# Recognition of integration host factor subunit beta by a helical minibinder

Target, bacterial integration host factor subunit beta: MKNKSDLVDLVSRRIEFLKKEDIDKGISEILVYISSTLSKGKRVEIRGFGSLSLRPRSSRIGRNPKTGTSIVINKKYHPYFRASKSLKRKLNS

Starting binder, 65 residues: DEDEDDFLLALLARVGREYARENPRAGSRVARLAEGIASSRGGRRERERGFELAVERFKRLLEES

Predicted structure:
Amino acid sequence: MKNKSDLVDLVSRRIEFLKKEDIDKGISEILVYISSTLSKGKRVEIRGFGSLSLRPRSSRIGRNPKTGTSIVINKKYHPYFRASKSLKRKLNS
Amino acid sequence: DEDEDDFLLALLARVGREYARENPRAGSRVARLAEGIASSRGGRRERERGFELAVERFKRLLEES
Repeated sequence: MKNKSDLVDLVSRRIEFLKKEDIDKGISEILVYISSTLSKGKRVEIRGFGSLSLRPRSSRIGRNPKTGTSIVINKKYHPYFRASKSLKRKLNS
Repeated sequence: DEDEDDFLLALLARVGREYARENPRAGSRVARLAEGIASSRGGRRERERGFELAVERFKRLLEES
């Protein structure tokens, strides 16, 4: 499965009573909800499952060759999923 | 991978429920979707191998959106 369209197709095969258009819109709403929540610096808490948050990728400290001052470069944030205790218990049982 | 698909579906269903709880007026479509996904899975368990693969796939989907 490679992108959102593949995800829509997967769900459509499982849920025949919903139109593919409604599934597409619903998945889009879920993805926007997650992105919006994370962009506000909040976590998406999923009861009994886990949480999604943004983590900074390790920053590399670089120098400005003209001034010699240290600056942070290439700092990035990416989504991080942390499984709950309940989910970890289910995975290990 | 079937295990990856099962985890992605579980993730969508659970996030969809949380969204609908926070947005009762706007979330009715998502609530129907989440419930439909949960029903179609028949209570299947999340598996560890599929979990790791699905988490990476889901992170890429978020980066694309």

The site combines a helical surface of the target, including Val11, Ile30, Leu31 and Ile34, with strand residues such as Ile46, Phe49, Pro79 and Phe81. Charged side chains border this largely nonpolar region, and all three binder helices touch it.

The structures and binding effects here are all computed, and none of these binders has been made or assayed. Each mutant alters the binder, starting from the best design so far, and is compared with that design.

## 1. p.Glu48Arg

The change p.Glu48Arg is predicted to strengthen binding and is kept. In helix 3, the original glutamate rests against target Leu91, whereas arginine forms a hydrogen bond with target Asn92. Its longer reach and hydrogen-bond donors may suit this polar edge of the site.

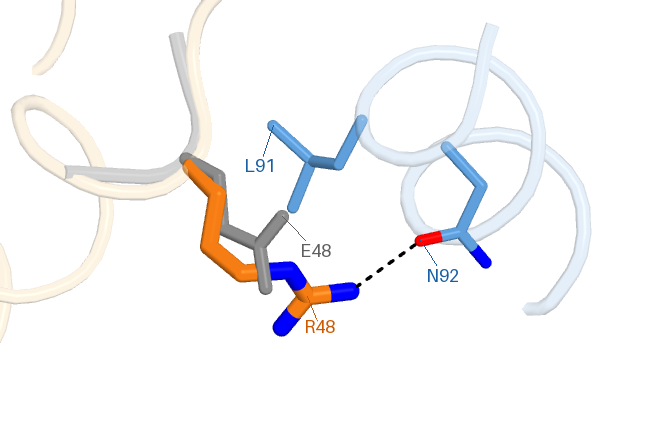
The change p.Glu48Arg beside target Leu91 and Asn92, with the old side chain gray, the new one orange and target residues blue. Here and below, any dashes link polar atoms that lie close in one sampled model; the text goes by what most predictions agree on, which may be fewer bonds.

## 2. p.Glu18Gln + p.Leu62Val

With p.Glu18Gln + p.Leu62Val, predicted binding is about the same, and neither change is kept. In helix 1, Gln18 trades contact with target Ile46 for a hydrogen bond to the backbone of target Glu45. In helix 3, Val62 retains target Ile34 and Pro79 and adds Ser35. The changes may each be neutral, or may offset one another.

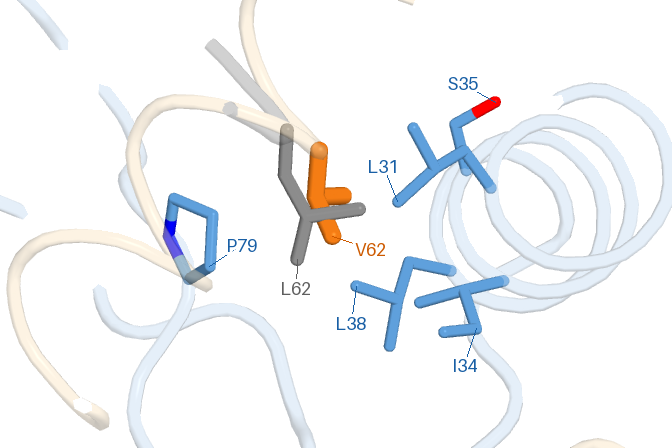
The change p.Leu62Val near target Ile34, Ser35 and Pro79.

## 3. p.Phe51Lys

The change p.Phe51Lys leaves predicted affinity essentially level and is not adopted. The helix 3 phenylalanine touches target Phe81, Leu87 and Leu91, while lysine keeps only Leu91. New contacts elsewhere, including binder Leu11 with target Phe81, may compensate.

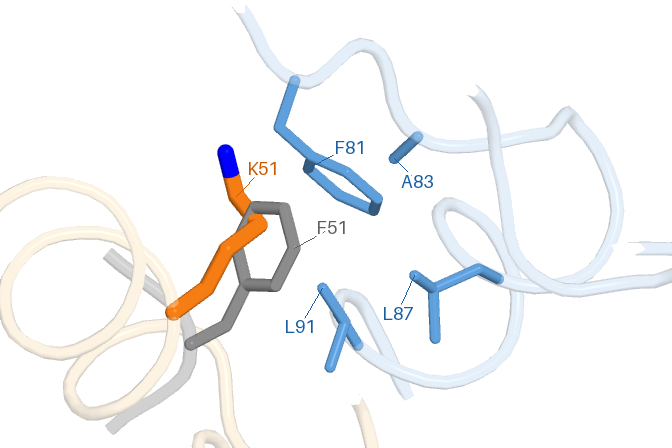
The change p.Phe51Lys among target Phe81, Leu87 and Leu91.

## 4. p.Phe51Lys + p.Lys59Met

The mutant p.Phe51Lys + p.Lys59Met outperforms the best design so far in silico, and both changes carry forward. Lys51 again keeps only target Leu91. Further along helix 3, Lys59 touches just target Pro79, but methionine also reaches Leu52 and Tyr80. Since p.Phe51Lys alone is neutral, the gain probably comes from fitting a flexible, uncharged side chain against these strands.

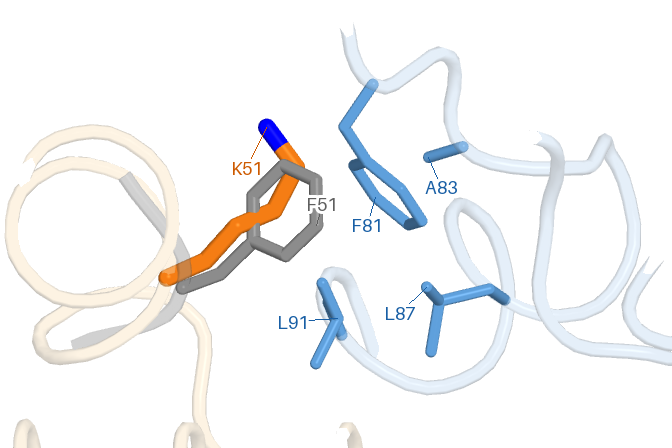
The change p.Phe51Lys in the double mutant, with target Phe81, Ala83, Leu87 and Leu91.

## 5. p.Arg29Leu + p.Ile37Lys

Predicted affinity falls steeply with p.Arg29Leu + p.Ile37Lys, and this helix 2 pair is discarded. Leu29 finds nonpolar partners in target Leu18, Ile23 and Ile27 but forfeits arginine's salt bridge to target Glu29. Lys37 gives up isoleucine's contacts with target Val11 and Ile15 and finds no lasting replacement. Either loss could be responsible.

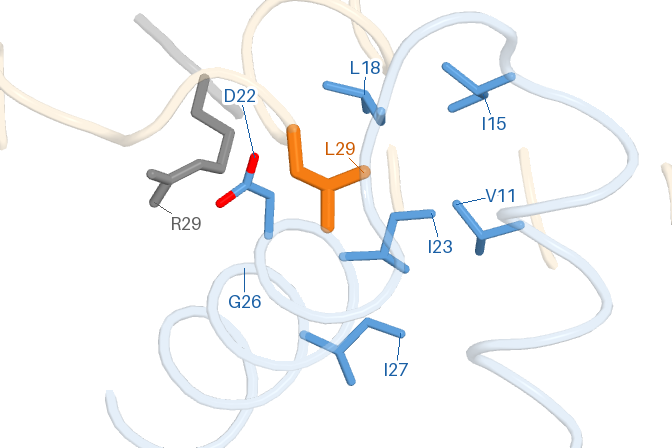
The change p.Arg29Leu near target Leu18, Ile23, Gly26 and Ile27, with the old binder overlaid on the new pose.

## 6. p.Phe7Gln

The change p.Phe7Gln is expected to hurt binding, so phenylalanine stays. Its ring extends from helix 1 to target Phe49 and Leu91, whereas glutamine only grazes Phe49. A polar amide is probably a poor cover for this hydrophobic patch.

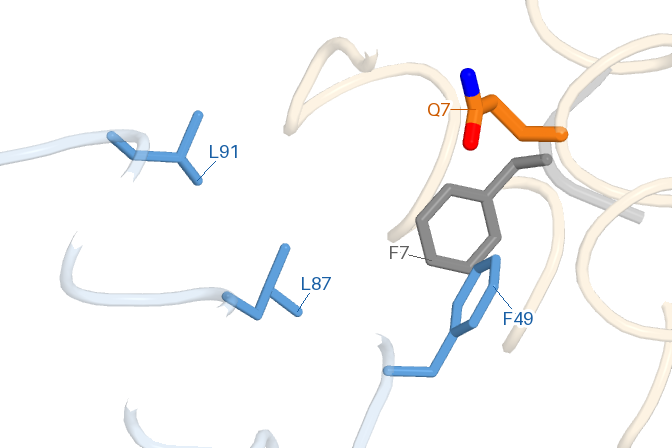
The change p.Phe7Gln beside target Phe49, Leu87 and Leu91.

## 7. p.Glu18Asp

Predicted binding is weaker with p.Glu18Asp, which is dropped. Binder Glu18 lies against target Ile46 and accepts a hydrogen bond from the backbone of target Arg47. Aspartate has the same charge but is one methylene shorter and scarcely reaches either. Length seems to matter, consistent with the tolerance of glutamine in mutant 2.

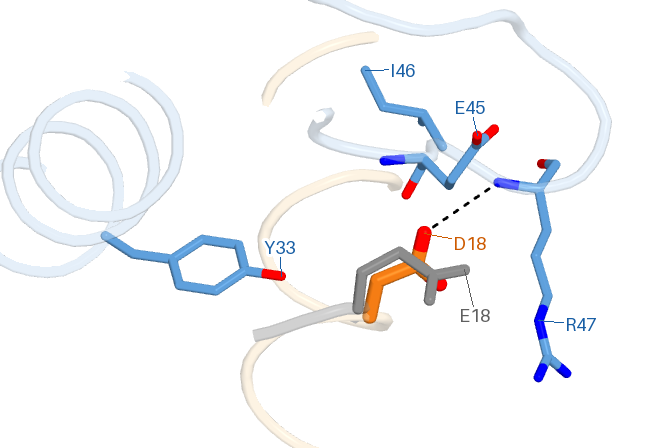
The change p.Glu18Asp with target Glu45, Ile46 and Arg47.

## 8. p.Arg47Gln

The mutant p.Arg47Gln underperforms in silico and is set aside. At this binder loop position, both side chains merely brush target Leu91, so direct contacts do not explain the result. The effect may be indirect, since binder Glu46 loses its salt bridge to target Lys90.

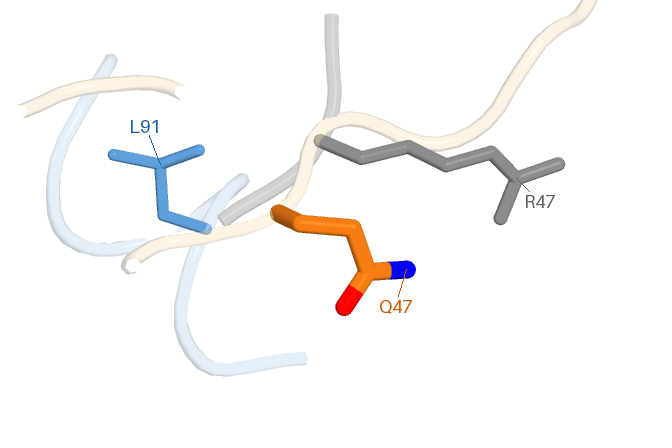
The change p.Arg47Gln near target Leu91.

## 9. p.Arg14Val + p.Arg41Trp

Together, p.Arg14Val + p.Arg41Trp are predicted to weaken binding greatly, and both arginines stay. In helix 1, binder Arg14 contacts target Ile46 and Phe49 and hydrogen-bonds to the backbone of target Arg47, while valine retains only Ile46. In helix 2, Arg41 makes a backbone hydrogen bond with target Arg14, but tryptophan has no stable partner. Their shares of the cost cannot be separated.

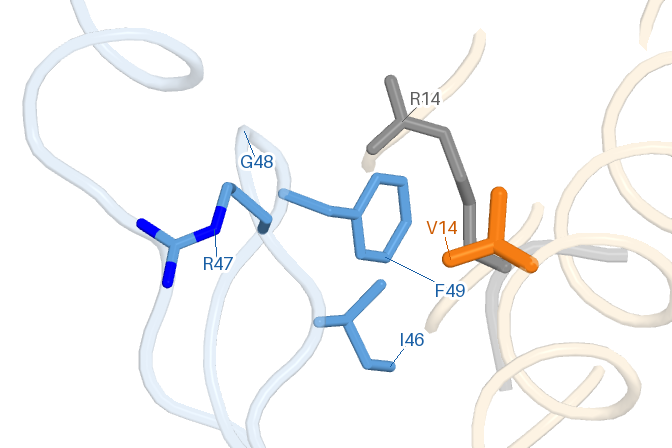
The change p.Arg14Val alongside target Ile46, Arg47 and Phe49.

## 10. p.Leu61Lys

With p.Leu61Lys, predicted binding is much weaker, and the change is rejected. The helix 3 leucine nestles against target Asn3, Lys4 and Leu31, whereas lysine touches only target Met1. Losing the nonpolar contact and bringing a positive charge near target Lys4 are both plausible penalties.

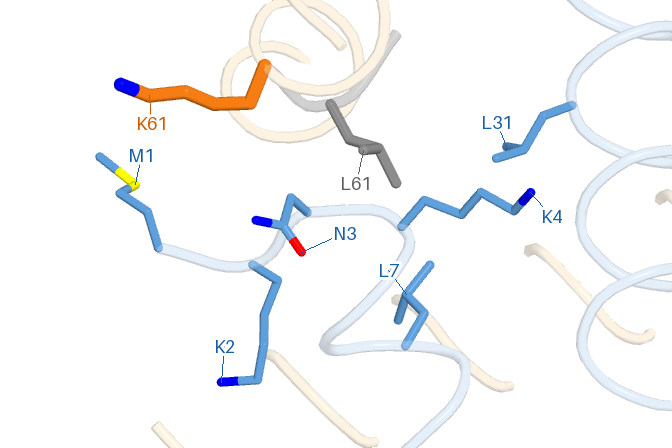
The change p.Leu61Lys among target Met1, Asn3, Lys4 and Leu31.

## 11. p.Lys51Leu + p.Phe58Val

Predicted affinity falls with p.Lys51Leu + p.Phe58Val, and neither is retained. Binder position 51 switches from target Leu91 to Phe81. Also in helix 3, Phe58 spans target Leu31 and Ile34, but valine hardly reaches Ile34. Because position 51 accepts both phenylalanine and lysine, the lost ring at 58 is the likelier cause, though it is not tested alone.

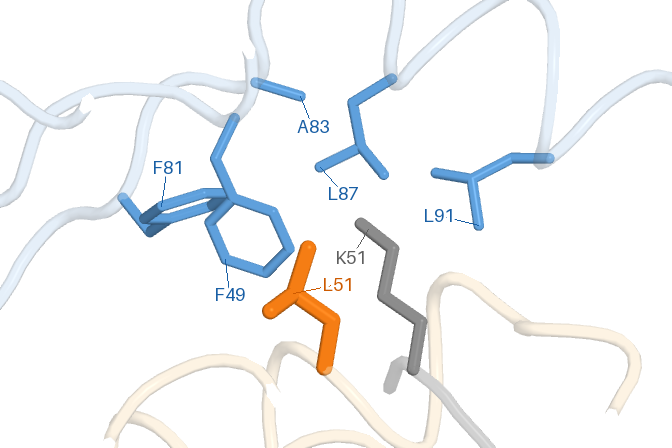
The change p.Lys51Leu near target Phe81, Leu87 and Leu91.

## 12. p.Leu11Val

The change p.Leu11Val is expected to hurt binding severely and is not kept. Leucine in helix 1 presses against target Phe49, which valine only skims. Valine's shorter reach and lower helix propensity may both contribute, and binder Glu18 also loses its contacts with target Ile46 and Arg47.

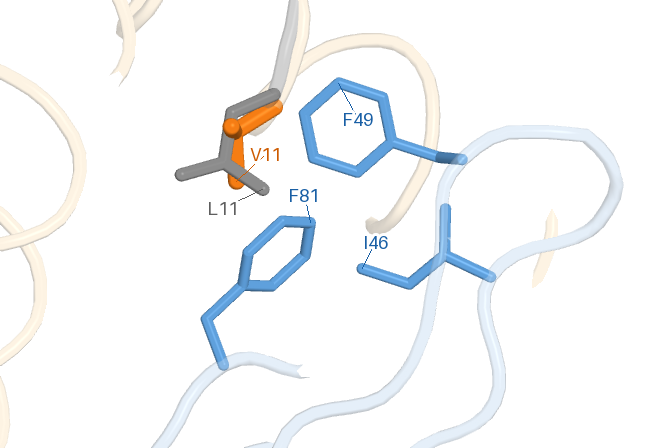
The change p.Leu11Val with target Ile46, Phe49 and Phe81.

## 13. p.Ser40Trp + p.Phe58Gln

The mutant p.Ser40Trp + p.Phe58Gln underperforms by a wide margin in silico and is discarded. In helix 2, Trp40 makes fuller contact with target Arg14 than serine does. Gln58, however, leaves target Leu31 and Ile34 to hydrogen-bond with the backbone of target Lys2. As in mutant 11, losing hydrophobic cover is a likely cost, although the tryptophan could also contribute.

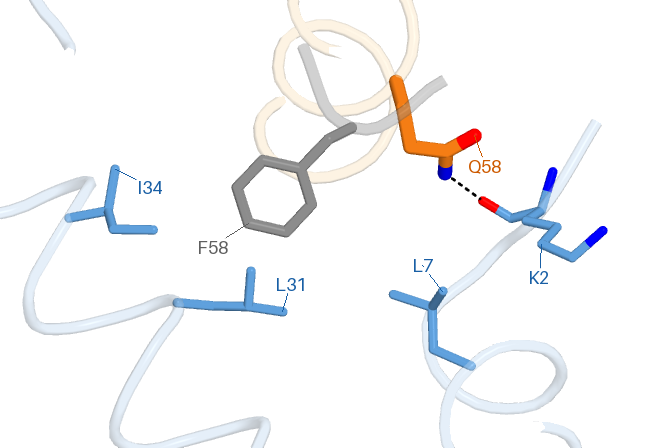
The change p.Phe58Gln beside target Lys2, Leu31 and Ile34.

## 14. p.Glu22Phe + p.Ser65Gln

Predicted affinity rises with p.Glu22Phe + p.Ser65Gln, and both carry forward. In helix 1, Phe22 gives up glutamate's hydrogen bond to target Tyr33 and has no persistent contact. At the binder's C terminus, Gln65 reaches target Leu31, where serine has no regular partner. Binder Glu18 also gains a salt bridge to target Arg47. These additions may outweigh the losses, but neither change can be credited alone.

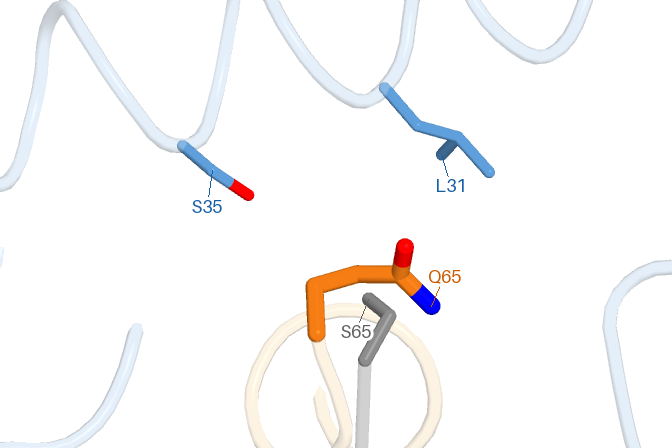
The change p.Ser65Gln near target Leu31 and Ser35.

## 15. p.Ile37Leu

The change p.Ile37Leu is predicted to weaken binding sharply, so isoleucine stays. Both isomers touch target Val11 and Ile15 from helix 2, leaving the result unexplained by local contacts. Different branching may shift how the binder sits, since distant binder Glu18 loses its backbone hydrogen bond to target Arg47.

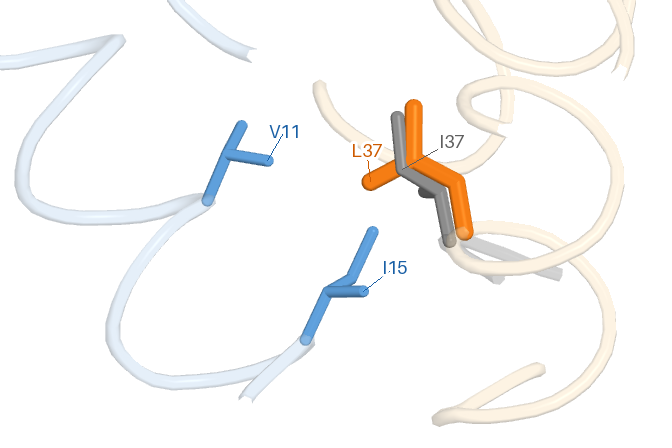
The change p.Ile37Leu against target Val11 and Ile15.

## 16. p.Asp1Ser + p.Ile37Leu

Predicted binding is far weaker with p.Asp1Ser + p.Ile37Leu, and the pair is dropped. Neither residue at the binder's N terminus engages the target consistently. Leu37 again keeps target Val11 and Ile15 while binder Glu18 loses contacts. Given mutant 15, leucine is the probable cause.

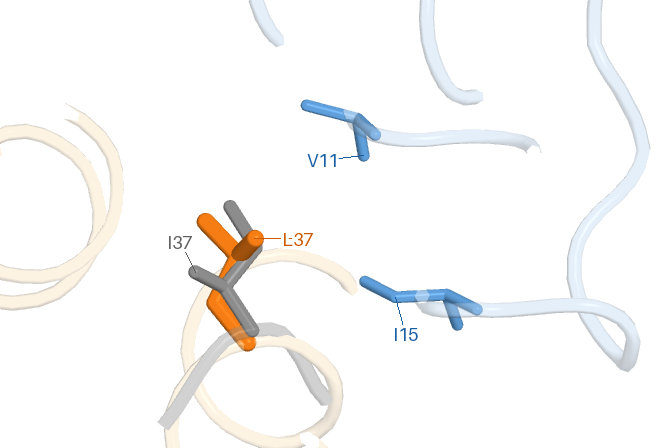
The change p.Ile37Leu in the double mutant, with target Val11 and Ile15.

## The resulting design

The best design overall is mutant 14, which carries p.Glu22Phe + p.Glu48Arg + p.Phe51Lys + p.Lys59Met + p.Ser65Gln. Its predicted binding is much stronger than that of the starting binder, and its interface is modelled with confidence.

Final sequence: DEDEDDFLLALLARVGREYARFNPRAGSRVARLAEGIASSRGGRRERRRGKELAVERFMRLLEEQ

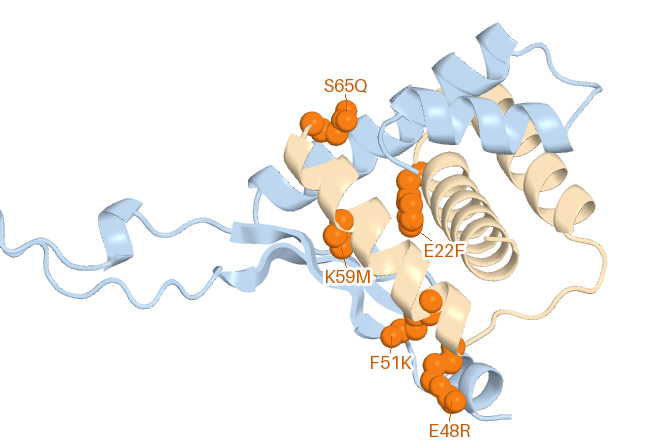
The whole final complex, with the target pale blue, the binder pale orange and side chains that differ from the start as orange spheres.

## What this target wants from a binder

The predictions favor well-fitted hydrophobic side chains on all three binder helices. In helix 1, aromatic Phe7 and aliphatic Leu11 cover target Phe49. In helix 2, beta-branched Ile37 meets target Val11 and Ile15. In helix 3, Met59 lies across target Leu52, Pro79 and Tyr80, while Leu61 and probably Phe58 matter around target Leu31.

At polar positions they favor reach, with binder Glu18 extending to the backbone of target Arg47. Arginine is preferred at binder positions 47 and 48, although neither has a steady contact in the final model. Support for binder Arg14, Arg29, Arg41, Phe22 and Gln65 comes only from paired changes, and position 51 is comparatively permissive.

The predictions argue against polar replacements at binder positions 7 and 61, shorter side chains at 11 and 18, and probably the loss of the ring at 58. They also argue against assuming that a conservative change is safe, since even leucine for isoleucine at position 37 carries a large predicted cost.